# Designing a nanobody against Pars_1056

The target is UPF0282 protein Pars_1056 from Pyrobaculum arsenaticum: MEILPVGEESLGVRSMCLYVETRDVRILFDAGVSLAPRRFGLPPHPRELERARSVRGEIVRLAQQADIITVSHYHRDHFTPWYPSVYMATDGETYKKVYGGKKVLMKSPADLNWSQRRRHYGLAKALQEAGAKAVYADGGEWRIGGTVIRASPPLWHGPAGSKTGRVIAFAVSDGEERLVFVPDVEGPVEPEPVAFLEEVKPTVVVVGGPPTYLGWELERALQRLTEIIDIGPHTLVLAHHLLRDLAWREKIEAVLQRAEKRGVRVATYAGLLGRKDELLEAMRRDLYAAEPAAAQPAEEGIDEGD

The starting binder is a 121-residue nanobody: QVQLVESGGALVQPGGSLRLSCAASGFTFSEYAMRWYRQAPGKEREWVAGISSGGSYTSYEDSVKGRFTISRDDARNTVYLQMNSLKPEDTAVYYCAAYTYDSWGSTYDYWGQGTQVTVSS

Modelled complex:
């Protein structure tokens, strides 16, 4: 199994895009990238805009090689929109280059909030226009040669009942490795994502960590991460929300110490690539202080997904 | 009292090299991003290069990319500009500046007095 990190906060953007190749299938997980329209009272810095365009180029290139593309949920950093956007680095043709002729495993529209229903409707129509073969993946299983792909039932995006809604996770087994992609569970906080992981018994876990930058209580998320470590993967990738905070390692130090004692490697996407973390959103004030930038009007609407 | 003092300006031939230094005092240097600006005769002051607090991000104006390198030594409260492959259009007074943003997006800045760089055959 070959694992290629594509986009994440440690790579300078909002994303969890991951490319996975087995002997039998090539999968691009969540082909999305975005930038926060406001952080510390500031719009994206030109360096962030340049990085988003670079990551979008890689998403397009890898999507053309992929057999399957996933949509775990309907937040804009997890899919490619059908319209031009500066903050998602798209033009009106980008979605055709990403989804054209592809099999798309996507979360069903059941139990979506109002804004996510609109995005689902728009994306479903765009996928049809691009000639994509979309399938609602919730709880499903697919066998492609020696590779098995499973989708979880809907999981909470953070605490149960959160306005952020629900996501699906994906497990991929090629007989040697078992990778689970668990986006935007914010830790996790709820027990159901851990129960899914315990059922799969993964060798590699890629998880959306807790949003440490929001100053929320972390006790439940730290407990869940300890439970994931105790399942015994050889690698735990902590991704996404926690990487919007320069102090993330300090805030989860107990989890890192447990992983070390258990022989579990903890990495970011940048760490998997042998690169230094580049937390550009968390550094936005520092970027503006070092480099003057002309004020830019926000192009993105206020309808940014949770 | 805040001070930024540039040094190292000189007359050099085209294609030559020069290293500018800016020594800082009177503020917490490590908390500030540092910038170099330049002003040629009859022109407006322009940004040349910048380095973040902590030194993890550097950026350059397009005409100097690949020729100039900004660096900082927080132990000595000093920022540097290494200038290579100098051209006549690099002739200017070079200014050091310190910048920071607060949590509300407001800016705070300090400026040096400048050092003259002349590139002439």
């Amino acid at each position: 199994m070959e694992i290629l990190p594509v986009g994440e906060e440690s790579l300078g953007v909002r994303s969890m895009c991951l490319y996975v190749e087995t002997r039998d299938v090539r999968i691009l997980f969540d082909a999305g990238v975005s930038l926060a329209p406001r952080r510390f009272g500031l719009p994206p810095h030109p360096r962030e805009l340049e990085r988003a365009r670079s990551v979008r180029g890689e998403i397009v290139r890898l999507a053309q090689q992929a057999d399957i593309i996933t949509v775990s949920h309907y937040h804009r950093d997890h899919f490619t929109p059908w319209y031009p956007s500066v903050y998602m680095a798209t033009d009106g043709e980008t979605y055709k280059k990403v989804y054209g002729g592809k099999k798309v495993l996507m979360k069903s529209p059941a139990d979506l909030n109002w804004s996510q229903r609109r995005r689902h409707y728009g994306l479903a129509k765009a996928l049809q226009e691009a000639g994509a073969k979309a399938v609602y993946a919730d709880g499903g299983e697919w066998r492609i040669g020696g590779t098995v792909i499973r989708a979880s039932p809907p999981l909470w995006h953070g605490p149960a009942g959160s306005k952020t809604g629900r996501v699906i996770a994906f497990a991929v087994s090629d007989g040697e490795e078992r990778l689970v992609f668990v986006p935007d569970v914010e830790g996790p906080v709820e027990p159901e994502p851990v129960a899914f992981l315990e059922e799969v018994k993964p060798t590699v876990v890629v998880v959306g960590g807790p949003p440490t930058y929001l100053g929320w209580e972390l006790e439940r998320a730290l407990q869940r991460l300890t439970e994931i470590i105790d399942i015994g993967p050889h690698t735990l990738v902590l991704a996404h929300h926690l990487l919007r905070d320069l102090a993330w390692r300090e805030k989860i130090e107990a989890v890192l110490q447990r992983a070390e004692k258990r022989g579990v490697r903890v990495a970011t996407y940048a760490g998997l690539l042998g690169r230094k973390d580049e937390l550009l959103e968390a550094m936005r004030r520092d970027l503006y202080a070092a480099e003057p930038a002309a004020a830019q009007p926000a192009e993105e609407g206020i309808d940014e997904g949770d | 009292q805040v001070q930024l003092v540039e040094s190292g300006g000189a007359l050099v031939q085209p294609g030559g090299s020069l290293r500018l230094s800016c020594a800082a005092s009177g503020f917490t240097f490590s908390e500030y991003a540092m910038r170099w600006y330049r002003q040629a005769p009859g022109k407006e002051r322009e940004w040349v290069a910048g380095i973040s607090s902590g030194g993890s991000y550097t950026s350059y104006e397009d005409s100097v990319k690949g020729r100039f390198t900004i660096s900082r030594d927080d132990a000595r409260n000093t920022v540097y500009l290494q200038m290579n492959s100098l051209k006549p259009e690099d002739t200017a007074v070079y200014y050091c500046a310190a910048y920071t943003y607060d949590s509300w997006g407001s800016t705070y800045d300090y400026w040096g007095q400048g050092t003259q760089v002349t590139v002439s055959s």

The target surface to keep in view combines helical residues (R47, M283 and R285 through A290) with two loop segments (F40 through L42, and E291 with P292). Numbering runs sequentially along each chain, without an antibody scheme. All structures and effects here come from computational prediction, and none is measured. The starting nanobody, which the model cannot place reliably on the target, is the first lead.

Round 1. With Y101->W + W104->S in place, the binder is predicted to underperform the starting design. One CDR3 aromatic grows and another is removed, but neither design has a dependable placement, so contacts cannot explain the loss.

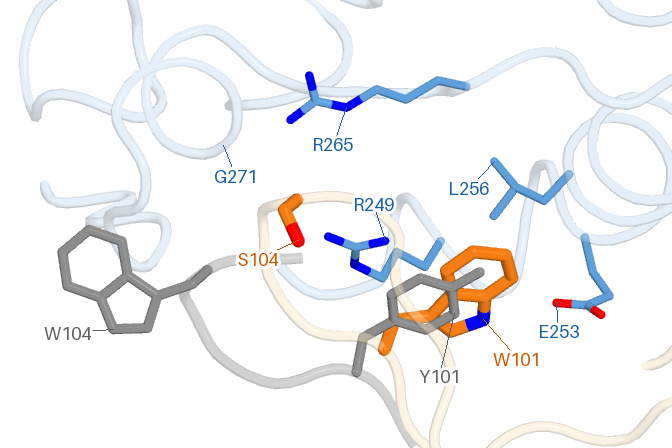
Y101->W + W104->S near target R249, E253 and L256, with the old binder overlaid on the new pose, old side chains gray, new ones orange and target residues blue. Each close-up shows one of several predicted models, with close polar atoms joined by dashes; the text follows the consensus of the predictions, so the two can differ.

Round 2. Per the model, T100->V + W104->S + T107->Y probably lowers affinity for the target. This reshuffling of bulk in CDR3 also leaves the binding mode unresolved, and the starting design stays.

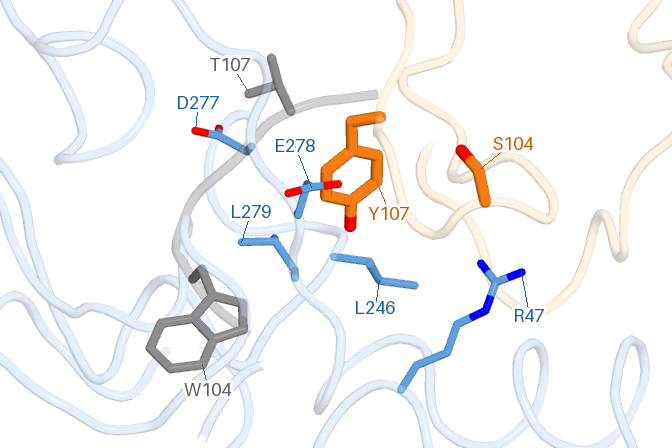
T107->Y and W104->S near target R47, D277 and E278, with the old binder overlaid on the new pose.

Round 3. The S53->R + W104->S pair greatly enhances predicted affinity and becomes the current lead. A defined complex appears: R53 in CDR2 forms a salt bridge with target D286, despite the nearby positive charge of target R285, while S104 grazes target F40. W104->S was also in both losing designs, which suggests that the arginine matters, though neither substitution is tested alone.

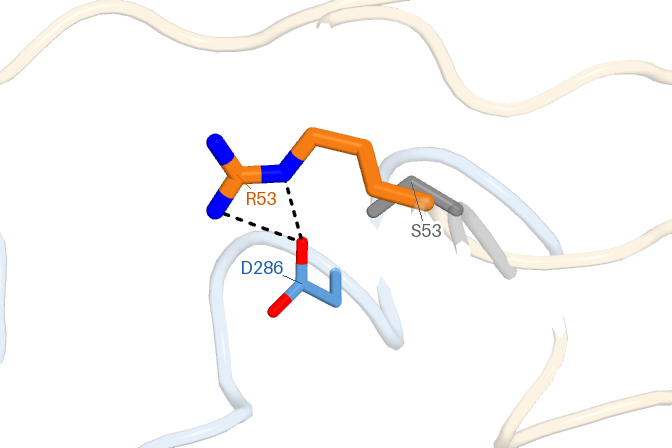
S53->R beside target D286.

Round 4. Per the model, R53->S + S56->T + T100->E probably impairs recognition severely. The bridging arginine goes, two residues that brushed target M283 and A289 change, and the placement becomes uncertain. The blame cannot be divided among the three.

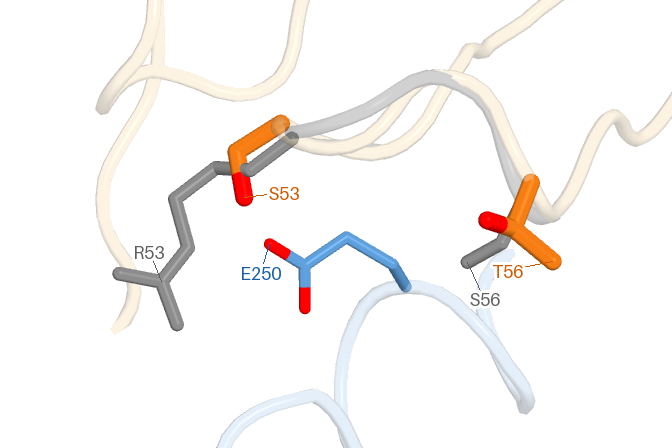
R53->S and S56->T with target E250, the old binder overlaid on the new pose.

Round 5. R53->S + S106->Y + T107->Y: essentially no change in predicted binding. S53 hydrogen-bonds to target D286 in place of the salt bridge, and neither tyrosine finds a lasting partner. The lead stays, but its arginine is evidently dispensable in this setting.

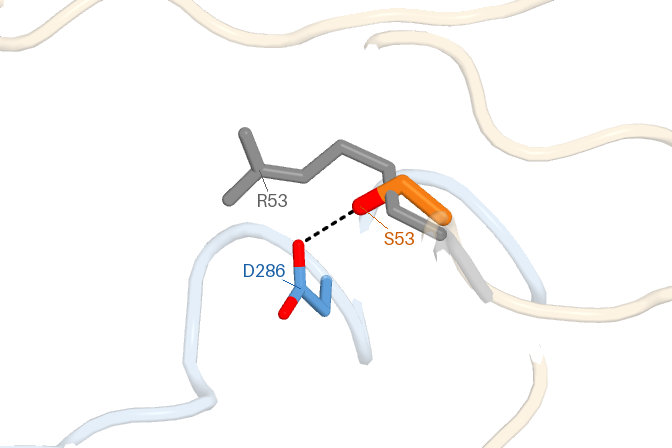
R53->S beside target D286.

Round 6. With R53->Y + S56->Y in place, the binder is predicted to fall far short of the current lead. The model no longer settles on a complex. Two rings may crowd CDR2 where it approached target D286 and M283.

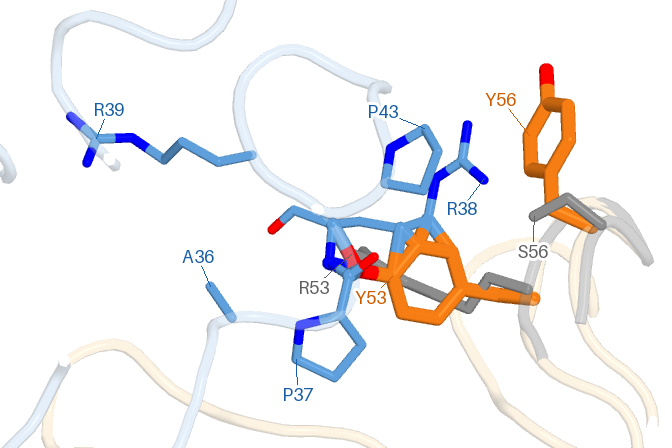
R53->Y + S56->Y near target P37, R38 and R39, with the old binder overlaid on the new pose.

Round 7. Per the model, R53->S + T107->Y probably boosts affinity, and both substitutions are carried forward. Neither residue holds a steady contact, but binder G105 gains a main-chain hydrogen bond to the backbone of target F40, suggesting that CDR3 sits differently. This design differs from round 5 only in keeping S106, so tyrosine at 106 appears to cancel the gain.

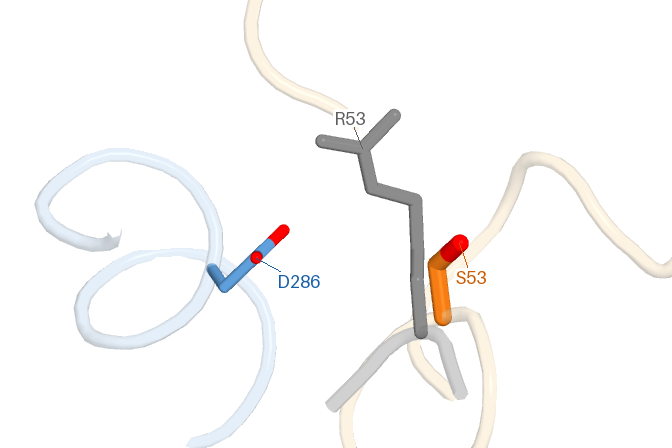
R53->S with target D286.

Round 8. The S52->Y + Y101->L + S103->T combination sharply reduces predicted affinity. In the lead, S52 rests against target D286, Y101 nestles among target L42, R285, Y288 and A289, and S103 makes only glancing contacts. Leucine may be a poor replacement for that broad ring, or tyrosine may not fit at 52; either could explain why the defined complex is lost.

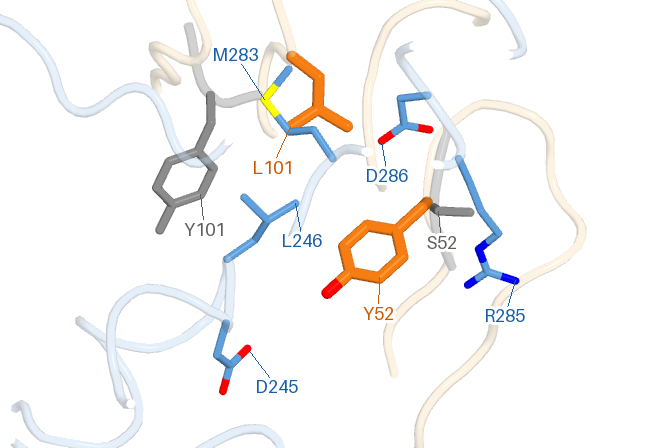
Y101->L and S52->Y near target M283, R285 and D286, with the old binder overlaid on the new pose.

Round 9. Per the model, T100->R + S103->Y probably leaves recognition intact. Y103 lies against target F40 and R285 and hydrogen-bonds to the latter, where serine only skimmed them, while position 100 remains unengaged. The added contact brings no net benefit, and the lead is unchanged.

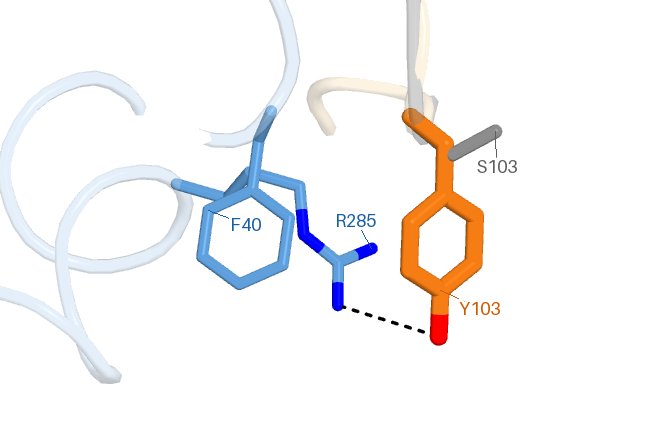
S103->Y beside target F40 and R285.

Round 10. S53->R + T100->Y + S103->E + Y108->F: a better predicted binder, and the new lead. R53 presses against target D286 and restores the salt bridge. E103 only brushes target F40, G41 and R285, although its negative charge may ease the repulsion between binder R53 and target R285. Y100 and F108 have no stable partners, and no single substitution can claim the gain.

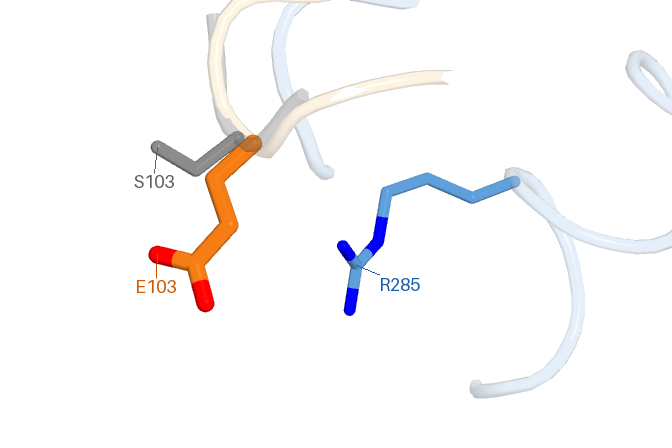
S103->E beside target R285.

Round 11. With A33->N + S106->T + F108->Y in place, the binder is predicted to underperform the current lead by a wide margin. The methyl of A33 in CDR1 fits against target A289 and A290, whereas asparagine keeps only the A289 contact. Positions 106 and 108 stay off the target, so the likeliest problem is a larger, polar group on this small nonpolar patch.

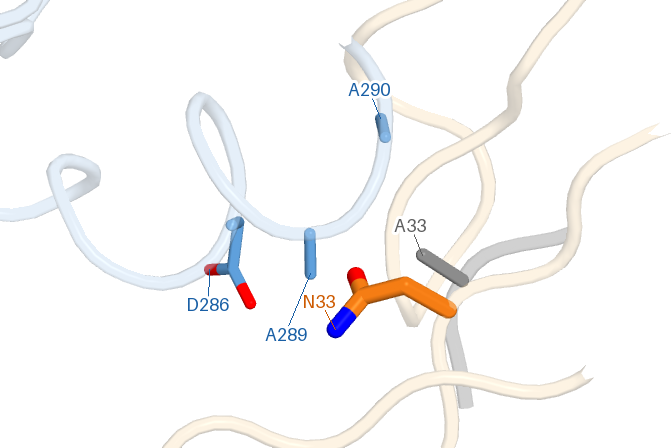
A33->N beside target D286, A289 and A290.

Round 12. Per the model, R35->W + Y57->K + Y101->E probably lowers affinity drastically. Three well-connected residues go at once, and so does any reliable placement. In the lead, R35 hydrogen-bonds to the backbone of target Y288 and A289, while Y57 lies on target R47, L287 and A290 and hydrogen-bonds to target E291. Lysine would bring a like charge toward target R47, and glutamate seems ill suited to the largely nonpolar seat of binder Y101.

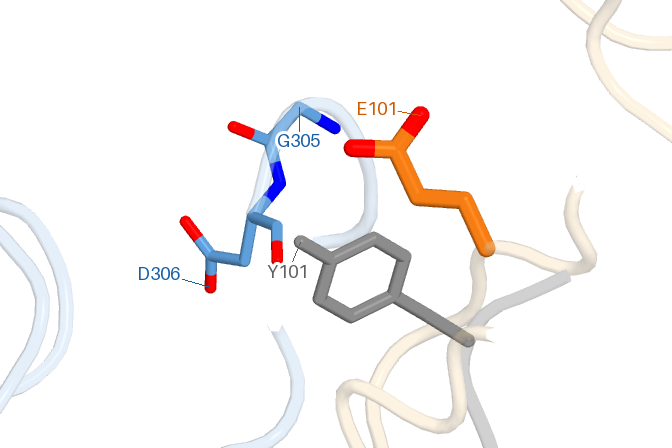
Y101->E near target G305 and D306, with the old binder overlaid on the new pose.

Round 13. The S104->E + F108->Y pair is about neutral for predicted affinity and is not kept. Glutamate skims target F40 and G41 just as serine does, consistent with a position on the rim, and 108 still has no steady partner.

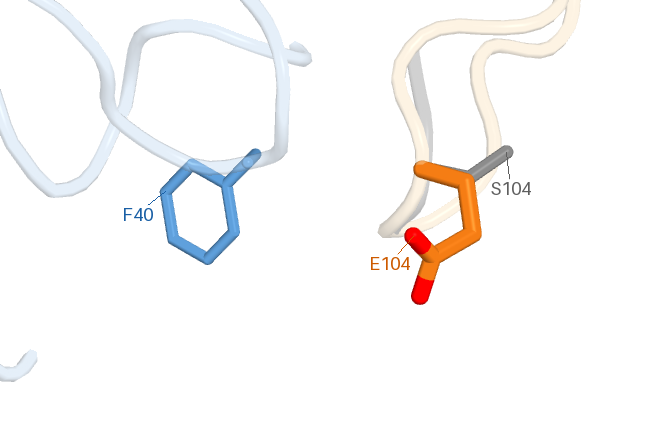
S104->E beside target F40.

Round 14. Per the model, Y100->W + S106->T probably impairs recognition. W100 gains a faint contact with target A289, and T106 remains unengaged. These contacts do not account for the decline.

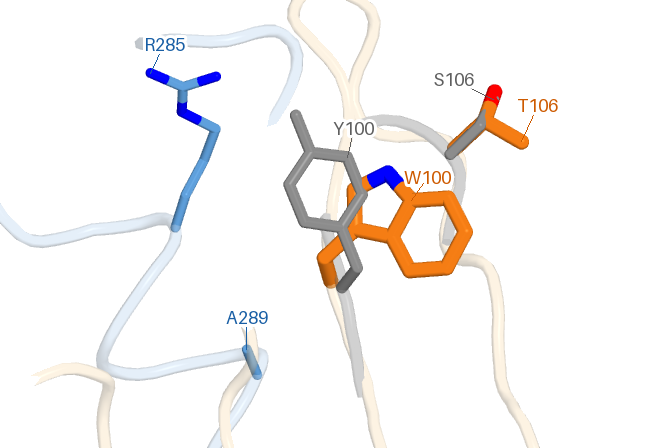
Y100->W + S106->T with target R285 and A289.

Round 15. G55->D + S56->T + K65->R + S106->T + F108->Y: a slightly better predicted binder, so all five go forward. T56 grazes target M283 as serine did, framework R65 comes near the like-charged target R47, and the others make no lasting contact. Nothing here clearly explains the small gain. Because S106->T and F108->Y are tolerated together, A33->N looks more culpable for round 11.

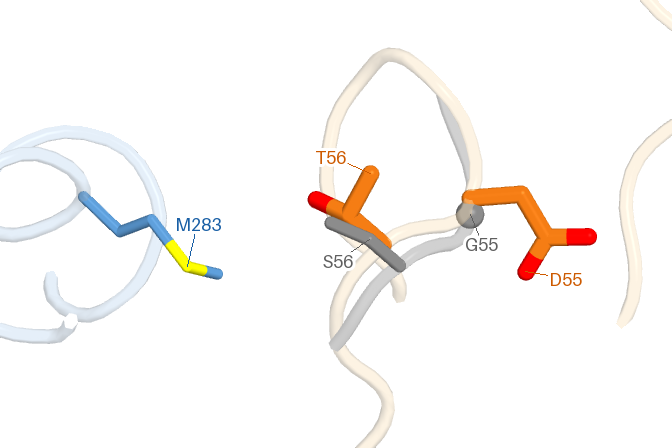
S56->T and G55->D beside target M283.

Round 16. With A33->G + D55->G + S104->T in place, the binder is predicted to fare far worse than the current lead. The methyl facing target A289 and A290 is removed, a branched residue replaces the serine beside target F40 and G41, and the placement becomes unreliable. Two new glycines may also loosen the loops.

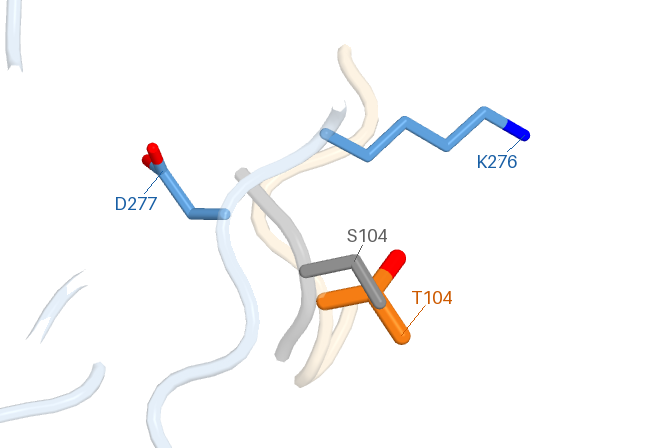
S104->T near target K276 and D277, with the old binder overlaid on the new pose.

Round 17. Per the model, A33->G + R65->K probably does not alter affinity, and the lead stands. G33 retains only a light touch on target A289, but binder S52 settles against target D286 and position 65 no longer sits close to target R47, which may compensate. Glycine at 33 can thus be tolerated, so the loss in round 16 probably involves its other substitutions.

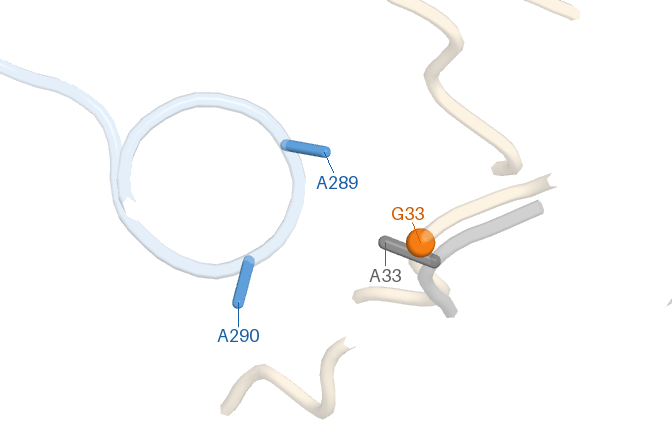
A33->G beside target A289 and A290.

The best design overall is the one from round 15: QVQLVESGGALVQPGGSLRLSCAASGFTFSEYAMRWYRQAPGKEREWVAGISRGDTYTSYEDSVRGRFTISRDDARNTVYLQMNSLKPEDTAVYYCAAYYYDESGTYYDYWGQGTQVTVSS

It carries S53->R + G55->D + S56->T + K65->R + T100->Y + S103->E + W104->S + S106->T + T107->Y. Its interface is modelled with confidence, and it is predicted to bind far better than the start.

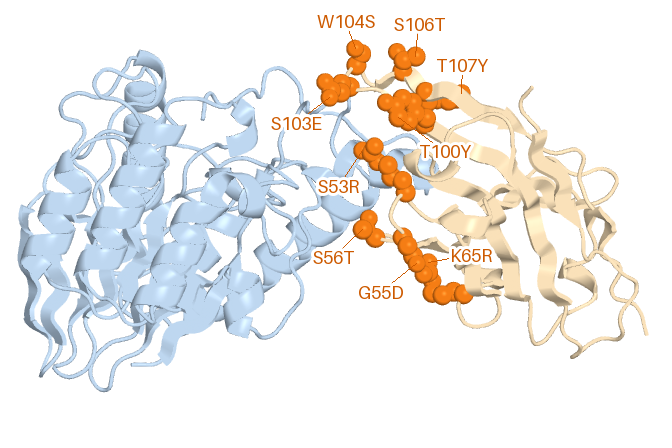
The final complex, with the target pale blue, the binder pale orange and side chains that differ from the start as orange spheres.

The predictions favor a binder that wraps the end of the target helix around A289 and A290. On the binder, that means aromatic rings at Y57, Y99 and Y101, a very small residue at 33, and hydrogen-bond donors at R35 and W47 for the target backbone. The hydroxyls of binder Y57 and S59 engage target R47 and E291. Much of this rests on modelled contacts, since W47, S59 and Y99 are never varied and the others change only in groups.

At the edges, the predictions favor arginine or serine at binder 53, facing target D286, and a CDR3 that lets G105 pair with the backbone of target F40. Serine or glutamate suits binder 104, while 103 accepts serine, tyrosine or glutamate. They disfavor tyrosine at 106, and combinations that put asparagine at 33, load CDR2 with tyrosines at 52, 53 or 56, or replace R35, Y57 or Y101.